The target was a VTC domain-containing protein from a Chloroflexota bacterium, possibly one domain of a longer chain. Its site comprised two exposed strand edges and a neighbouring helix and loop.

Target sequence: MDEKLRYEVKMVFDALRLDEVRSWVYAHIDAFSVAYPPRQVNNIYFDTIERDLMMEHIDGVANRAKVRFRWYGESWVAQNGQIEIKMKQGQLGYKKNQPILAEIDIAQLTWVEIIRILQENSAGDFPSLLDNLAPVMINQYRREYYESMDGAIRVTLDYRMCAFEQSFGLSPNLNFEQPLRNNVIIEMKATKNNHKRIADSLAEFPLYCSQNSKYLNGMEYAI

Starting binder, a 63-residue minibinder: MIILEFPADTPLGTAVEEMMDEAEDEASFIVDDGTDYTVTATVTHDDDTGMIRVEGTIEIDED

Predicted complex (target, then binder):
């Protein structure tokens, strides 16, 4: 589907309801089918360093940037990853994406080395923006992909999330997981001409929101 | 960011539709005509109020 997606809905459920949620996708009147094989999603999140707020470059604070590097697969060797920047100006958000074709061994490299590779393999604003950001979180989860029979709605189901808080260490923390309430995230996406289809589709899901866990330090970047 | 709250027994489709309508109205004031944008609605349960909370954002995908 090459149409620009216009509407995204994210909903969080307790992980104990995973089979229930999956069953509703399979039995749904919109006839969802598997659109892509399940795979592991891996993310590194970069965010503004608090110390930088107290330096002469305060202007960057007003347009606080967040960067995400994502790759797929069950290896700490990132291949064919994507880097995304999100910025806000007032009520309006902006995002940019680009591929990172370099292979990056997250488990063997220091943060300085990882960031340098990302800078050397990205264009536009990304290299300079990374100078002012620090890694804050690595998370991983499994994603299942579905599409309605008419192609109007894509659904993903995310579960088995692991989160690794990053602080001022030289190398990525891949060993000390955050305490995490296991949640399931269902995400629905549609193009402009199909936004009402999401609401109609939800009317046929007998679902209500689960409580968010206050221990979900890694999930605040996913939702 | 737009925030809407609904009673816990509100159908999710209703809550989402209301957020999408509100976000389209807001976008009409802040997004230039002809510019494509994405509305993202995040639906959670608010432990403090006991209600369904829907947070909406409007984002432009830059070239």
């Amino acid at each position: 589907m090459d149409e620009k997606l216009r509407y995204e809905v994210k909903m969080v459920f307790d992980a104990l309801r995973l089979d229930e949620v999956r069953s509703w996708v399979y039995a749904h009147i919109d006839a969802f089918s598997v659109a892509y094989p399940p795979r592991q999603v891996n993310n590194i999140y970069f965010d503004t360093i608090e110390r930088d707020l107290m330096m002469e470059h305060i202007d960057g604070v007003a347009n606080r940037a967040k960067v995400r590097f994502r790759w797929y697969g069950e290896s700490w060797v990132a291949q064919n990853g994507q880097i995304e920047i999100k910025m806000k100006q007032g009520q309006l958000g902006y995002k940019k994406n680009q591929p990172i074709l370099a292979e990056i061994d997250i488990a063997q490299l220091t943060w300085v080395e990882i960031i340098r590779i990302l800078q050397e393999n990205s264009a536009g604003d990304f290299p300079s923006l990374l100078d002012n950001l620090a890694p804050v979180m690595i998370n991983q989860y499994r994603r299942e992909y579905y599409e309605s029979m008419d192609g109007a709605i894509r659904v993903t189901l995310d579960y088995r999330m692991c989160a690794f808080e990053q602080s001022f260490g030289l190398s990525p923390n891949l060993n000390f997981e955050q305490p995490l309430r296991n949640n399931v995230i269902i995400e629905m996406k549609a193009t402009k001409n199909n936004h009402k289809r999401i609401a109609d589709s939800l009317a046929e899901f007998p679902l209500y929101c689960s409580q968010n866990s206050k221990y979900l330090n890694g999930m605040e970047y996913a939702i | 960011m737009i925030i809407l709250e609904f009673p816990a027994d509100t159908p999710l489709g209703t809550a989402v539709e209301e957020m999408m309508d509100e976000a389209e109205d807001e976008a009409s004031f802040i997004v230039d005509d002809g510019t494509d944008y994405t509305v993202t609605a995040t639906v959670t349960h608010d432990d403090d109020t006991g209600m369904i909370r829907v947070e909406g954002t409007i984002e432009i995908d830059e070239d």

All structures and binding changes were computed, not measured in the lab. Each design was made from the best one so far, called the reference, and edits always name binder residues.

## Design 1: V39S+E62V

V39 paired its backbone with target R6 and E8 and packed against Y7. E62 paired with target K95, touched Y94 and formed a salt bridge with K96. Given both edits, the variant was expected to fall far short of the reference in binding. No reliable pose emerged, so lost hydrophobic packing and lost charge were only possible explanations.

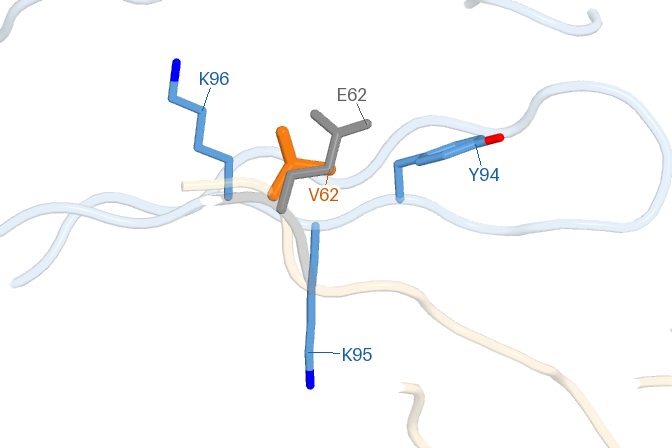
E62V beside target Y94, K95 and K96, with the old side chain gray, the new one orange and target residues blue. Dashes in these pictures mark polar contacts in a single prediction; the discussion ignores those that don't recur across predictions.

## Design 2: D36Q+V39W

Loop residue D36 rested on target K4, and V39 on Y7. Predicted affinity worsened sharply. Both replacements kept those contacts, but binder E24 lost its packing on target Y7. Tryptophan may have crowded that spot, though removing an acid near K4 could also have hurt.

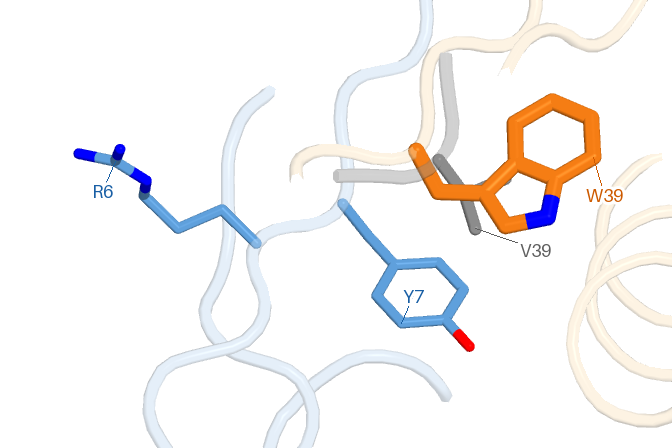
V39W with target R6 and Y7.

## Design 3: E17I+D61E

Helix residue E17 formed a salt bridge with target K196 and touched A199, while D61 only grazed K95 and N97. The modelled affinity was severely compromised. The binder had no dependable placement. Isoleucine cannot form that salt bridge, making it the likelier, though unisolated, cause.

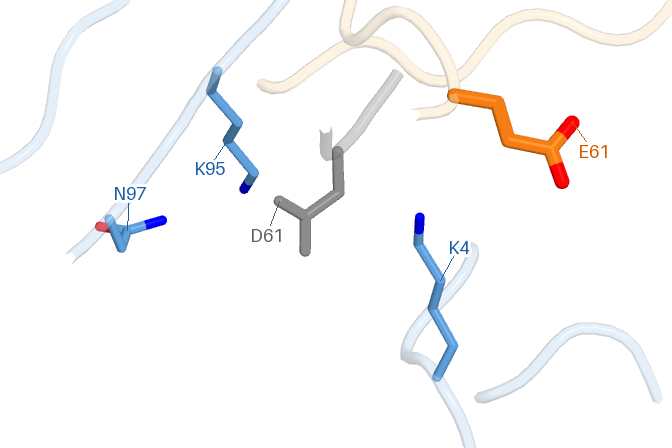
D61E, laid onto the earlier design's pose, with target K4, K95 and N97.

## Design 4: T40I+E62K

T40 lay against target E8 and K10, and E62 paired its charge with K96. This variant was expected to bind less well than the reference. I40 lost the K10 contact, and K62 kept its backbone pairing but lost the salt bridge. Another positive charge probably suited this lysine-rich edge poorly.

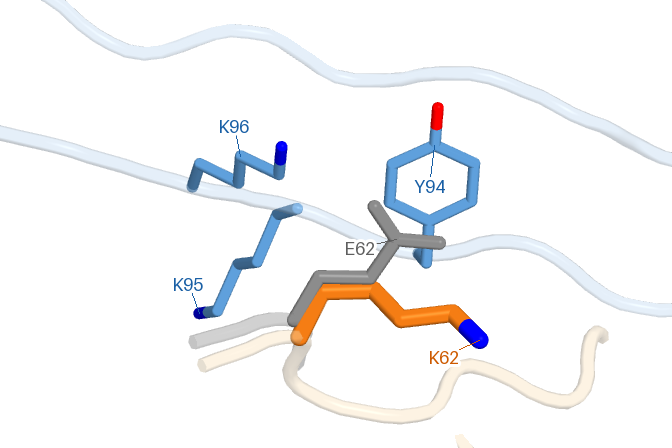
E62K with target Y94, K95 and K96.

## Design 5: L12Y+E62N

Helix residue L12 touched target L207, while E62 engaged Y94, K95 and K96. Computed affinity dropped. Y12 reached target M11 and C209 as well, but N62 retained only packing on K96. Losing the salt bridge and backbone pairing may have outweighed any gain, or tyrosine may itself have been a liability.

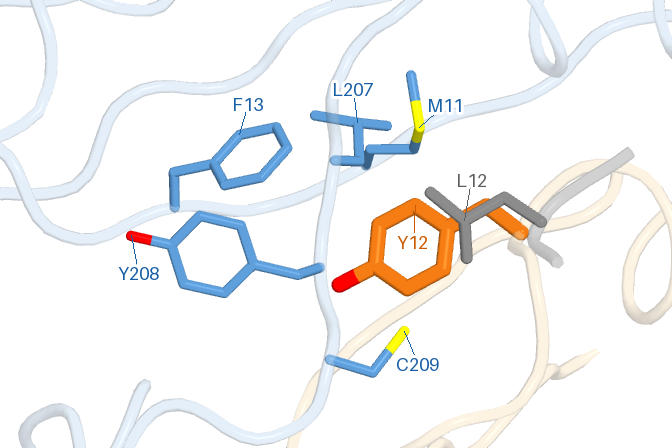
L12Y with target M11, F13, L207, Y208 and C209.

## Design 6: E26Q+V43S

E26 barely reached target Q91, whereas V43 paired with the K10 backbone and packed on M11. Predicted affinity was compromised. Q26 remained marginal, and S43 lost both the pairing and the packing. A small polar residue probably could not hold the strand against the hydrophobic M11.

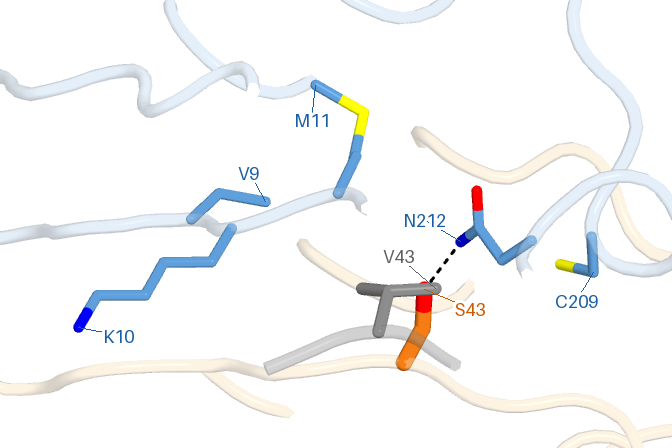
V43S with target V9, K10, M11, C209 and N212.

## Design 7: L12F+I58T

L12 contacted target L207, and I58 packed on L92 while pairing with G93. The variant was expected to bind far more weakly than the reference. F12 spread across target M11, F13 and L207 to C209, and T58 kept its contacts, but binder D36 left target K4. The ring may have shifted the binder, or threonine may have covered L92 poorly.

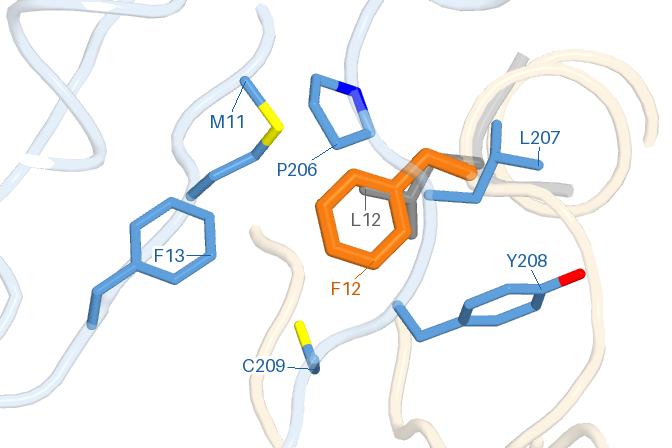
L12F with target M11, F13, P206, L207, Y208 and C209.

## Design 8: E17D+E24D

E17 bridged to target K196, and E24 hydrogen-bonded to and packed on Y7. Modelled affinity worsened. D24 kept both interactions, while D17 traded the salt bridge for a hydrogen bond to target H195. Aspartate kept the charge but apparently lacked the reach.

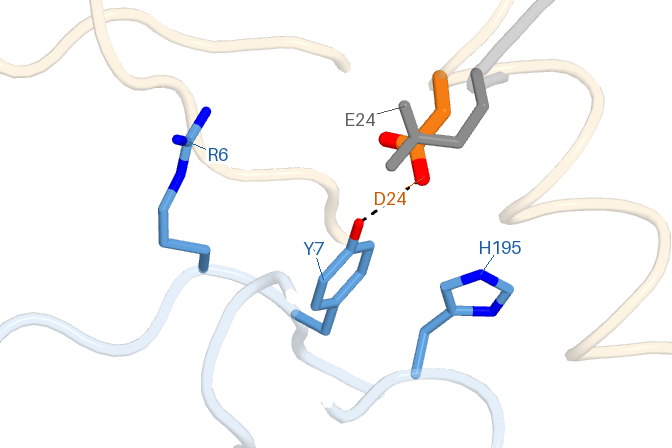
E24D with target R6, Y7 and H195.

## Design 9: E26L+V39I

E26 sat at the fringe of target Q91, and V39 lay on Y7 within the strand pairing. Predicted affinity improved, and this became the reference. L26 now packed on Q91, and I39 kept valine's contacts. Isoleucine is branched and strand-friendly like valine, so it may have added modest bulk where serine offered too little and tryptophan too much. Either edit could have supplied the gain.

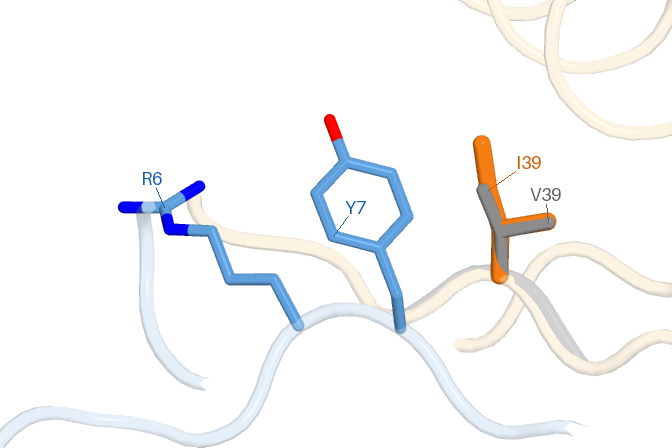
V39I with target R6 and Y7.

## Design 10: G34D+V43M

Loop residue G34 had no lasting target contact. V43 by now paired with target K10 and V12 and packed on M11. The variant was expected to surpass the reference in binding, and both edits were carried forward. D34 stayed off the target, M43 kept valine's contacts, and binder L12 moved from target L207 to F205. The longer hydrophobic chain may have fitted M11 better, although the contacts did not settle this.

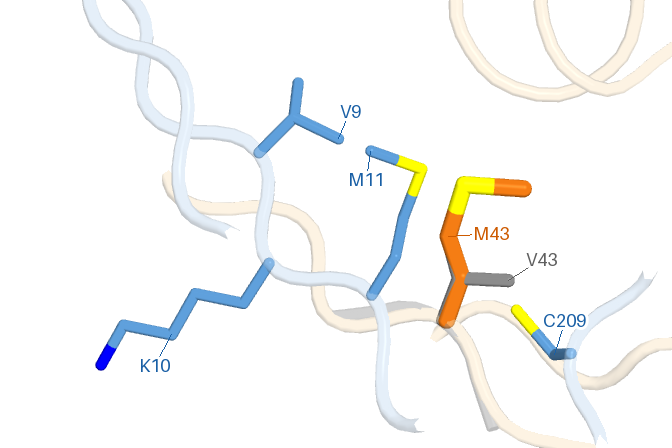
V43M with target V9, K10, M11 and C209.

## Design 11: L12R+D46S

L12 packed on target F205, while D46 made no persistent contact. Computed affinity declined. R12 touched target L207 instead, and S46 stayed clear. A charged side chain was probably a poor match for this hydrophobic patch.

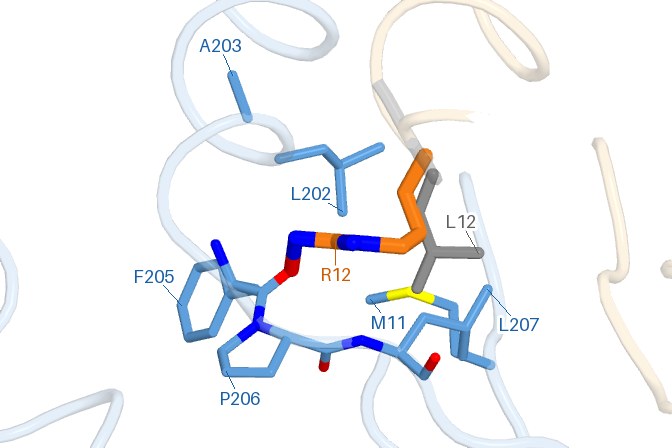
L12R with target M11, L202, A203, F205, P206 and L207.

## Design 12: T44I+I60W

T44 touched target V12. I60 paired with target G93 and K95 and packed on Y94. Predicted affinity was badly compromised. W60 added packing on L92 and G93, but I44 lost V12, as did the backbone of binder M43. The bulky ring may have displaced the binder, or I44 may have loosened its own strand's pairing.

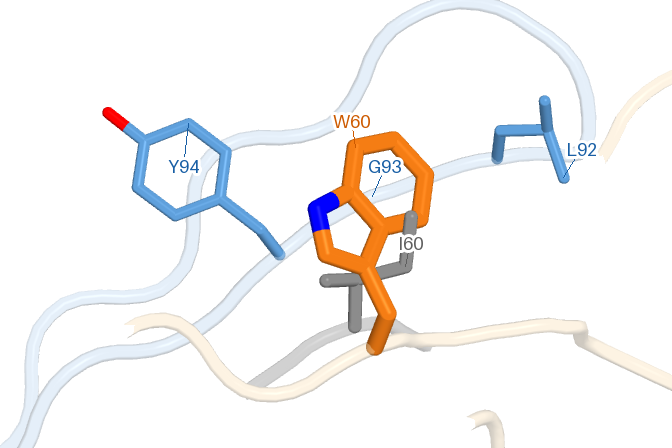
I60W with target L92, G93 and Y94.

## Design 13: M20I+T44Y

Helix residue M20 packed on target Y7, and T44 on V12. The variant was expected to outdo the reference in binding, and replaced it. Both new residues kept those partners, and binder L12 gained target F13, although salt bridges to target R6 and K86 disappeared. Tyrosine may have covered V12 better than threonine or isoleucine, but the contacts did not explain the gain.

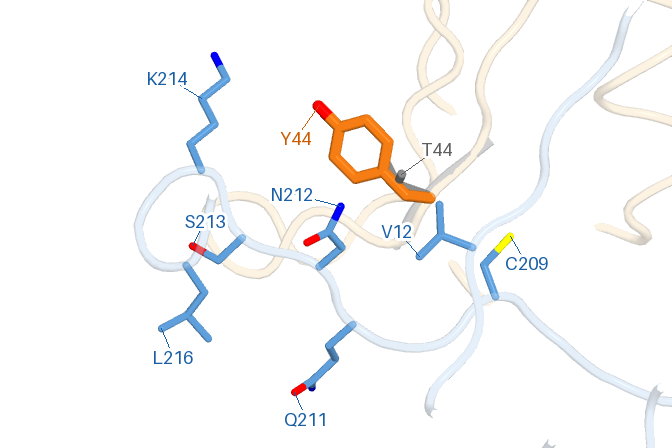
T44Y with target V12, C209, Q211, N212, S213, K214 and L216.

## Design 14: G13D+I60V

Binder G13 only brushed target A199 and L202, and I60 lay on Y94. Modelled affinity worsened. D13 pressed against target A199, L202 and A203, while V60 kept isoleucine's contacts. Placing a charge against nonpolar residues was a plausible cost, as was trimming the side chain over Y94.

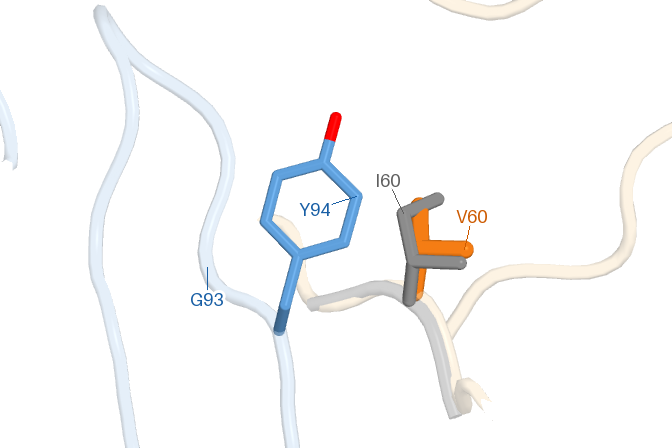
I60V with target G93 and Y94.

## Design 15: L12Y+A41V

L12 packed on target F13, F205 and C209, and A41 paired with E8 and K10. Predicted affinity was compromised. Y12 made extensive contacts, including hydrogen bonds to the target's L207 to C209 backbone, and V41 reached V9. However, binder E17 lost its salt bridge to K196, suggesting that added bulk had nudged the helix.

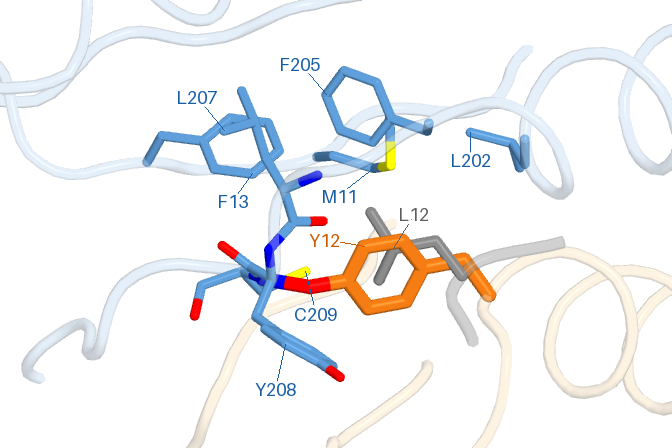
L12Y with target M11, F13, L202, F205, L207, Y208 and C209.

## What the target wants

Design 13 was the best overall, with a confidently modelled interface and far better predicted binding than the start. It carried M20I+E26L+G34D+V39I+V43M+T44Y.

Its sequence: MIILEFPADTPLGTAVEEMIDEAEDLASFIVDDDTDYTITATMYHDDDTGMIRVEGTIEIDED

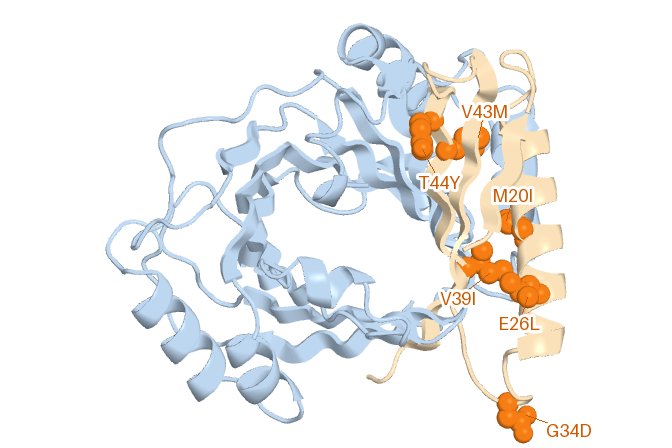
The final complex, with the target pale blue, the binder pale orange and side chains that differ from the start as orange spheres.

The predictions favored backbone pairing along both target edges: binder positions 39, 41 and 43 with R6 to V12, and 58, 60 and 62 with G93 and K95. Around these they favored hydrophobic side chains of moderate size: isoleucine at 20 and 39 against target Y7, methionine at 43 against M11, leucine at 26 against Q91, and isoleucine at 58 and 60 against L92 and Y94. Tyrosine suited position 44, over V12. Glutamate was preferred at 17, where it reached K196, and at 62, beside K96.

Designs fared worse in the predictions with serine at 39 or 43, tryptophan at 39 or 60, aspartate at 13, or aromatics or arginine replacing leucine at 12. Extra contacts often accompanied weaker predicted binding. Because every edit came paired with another, all of these single-position preferences remain inferences.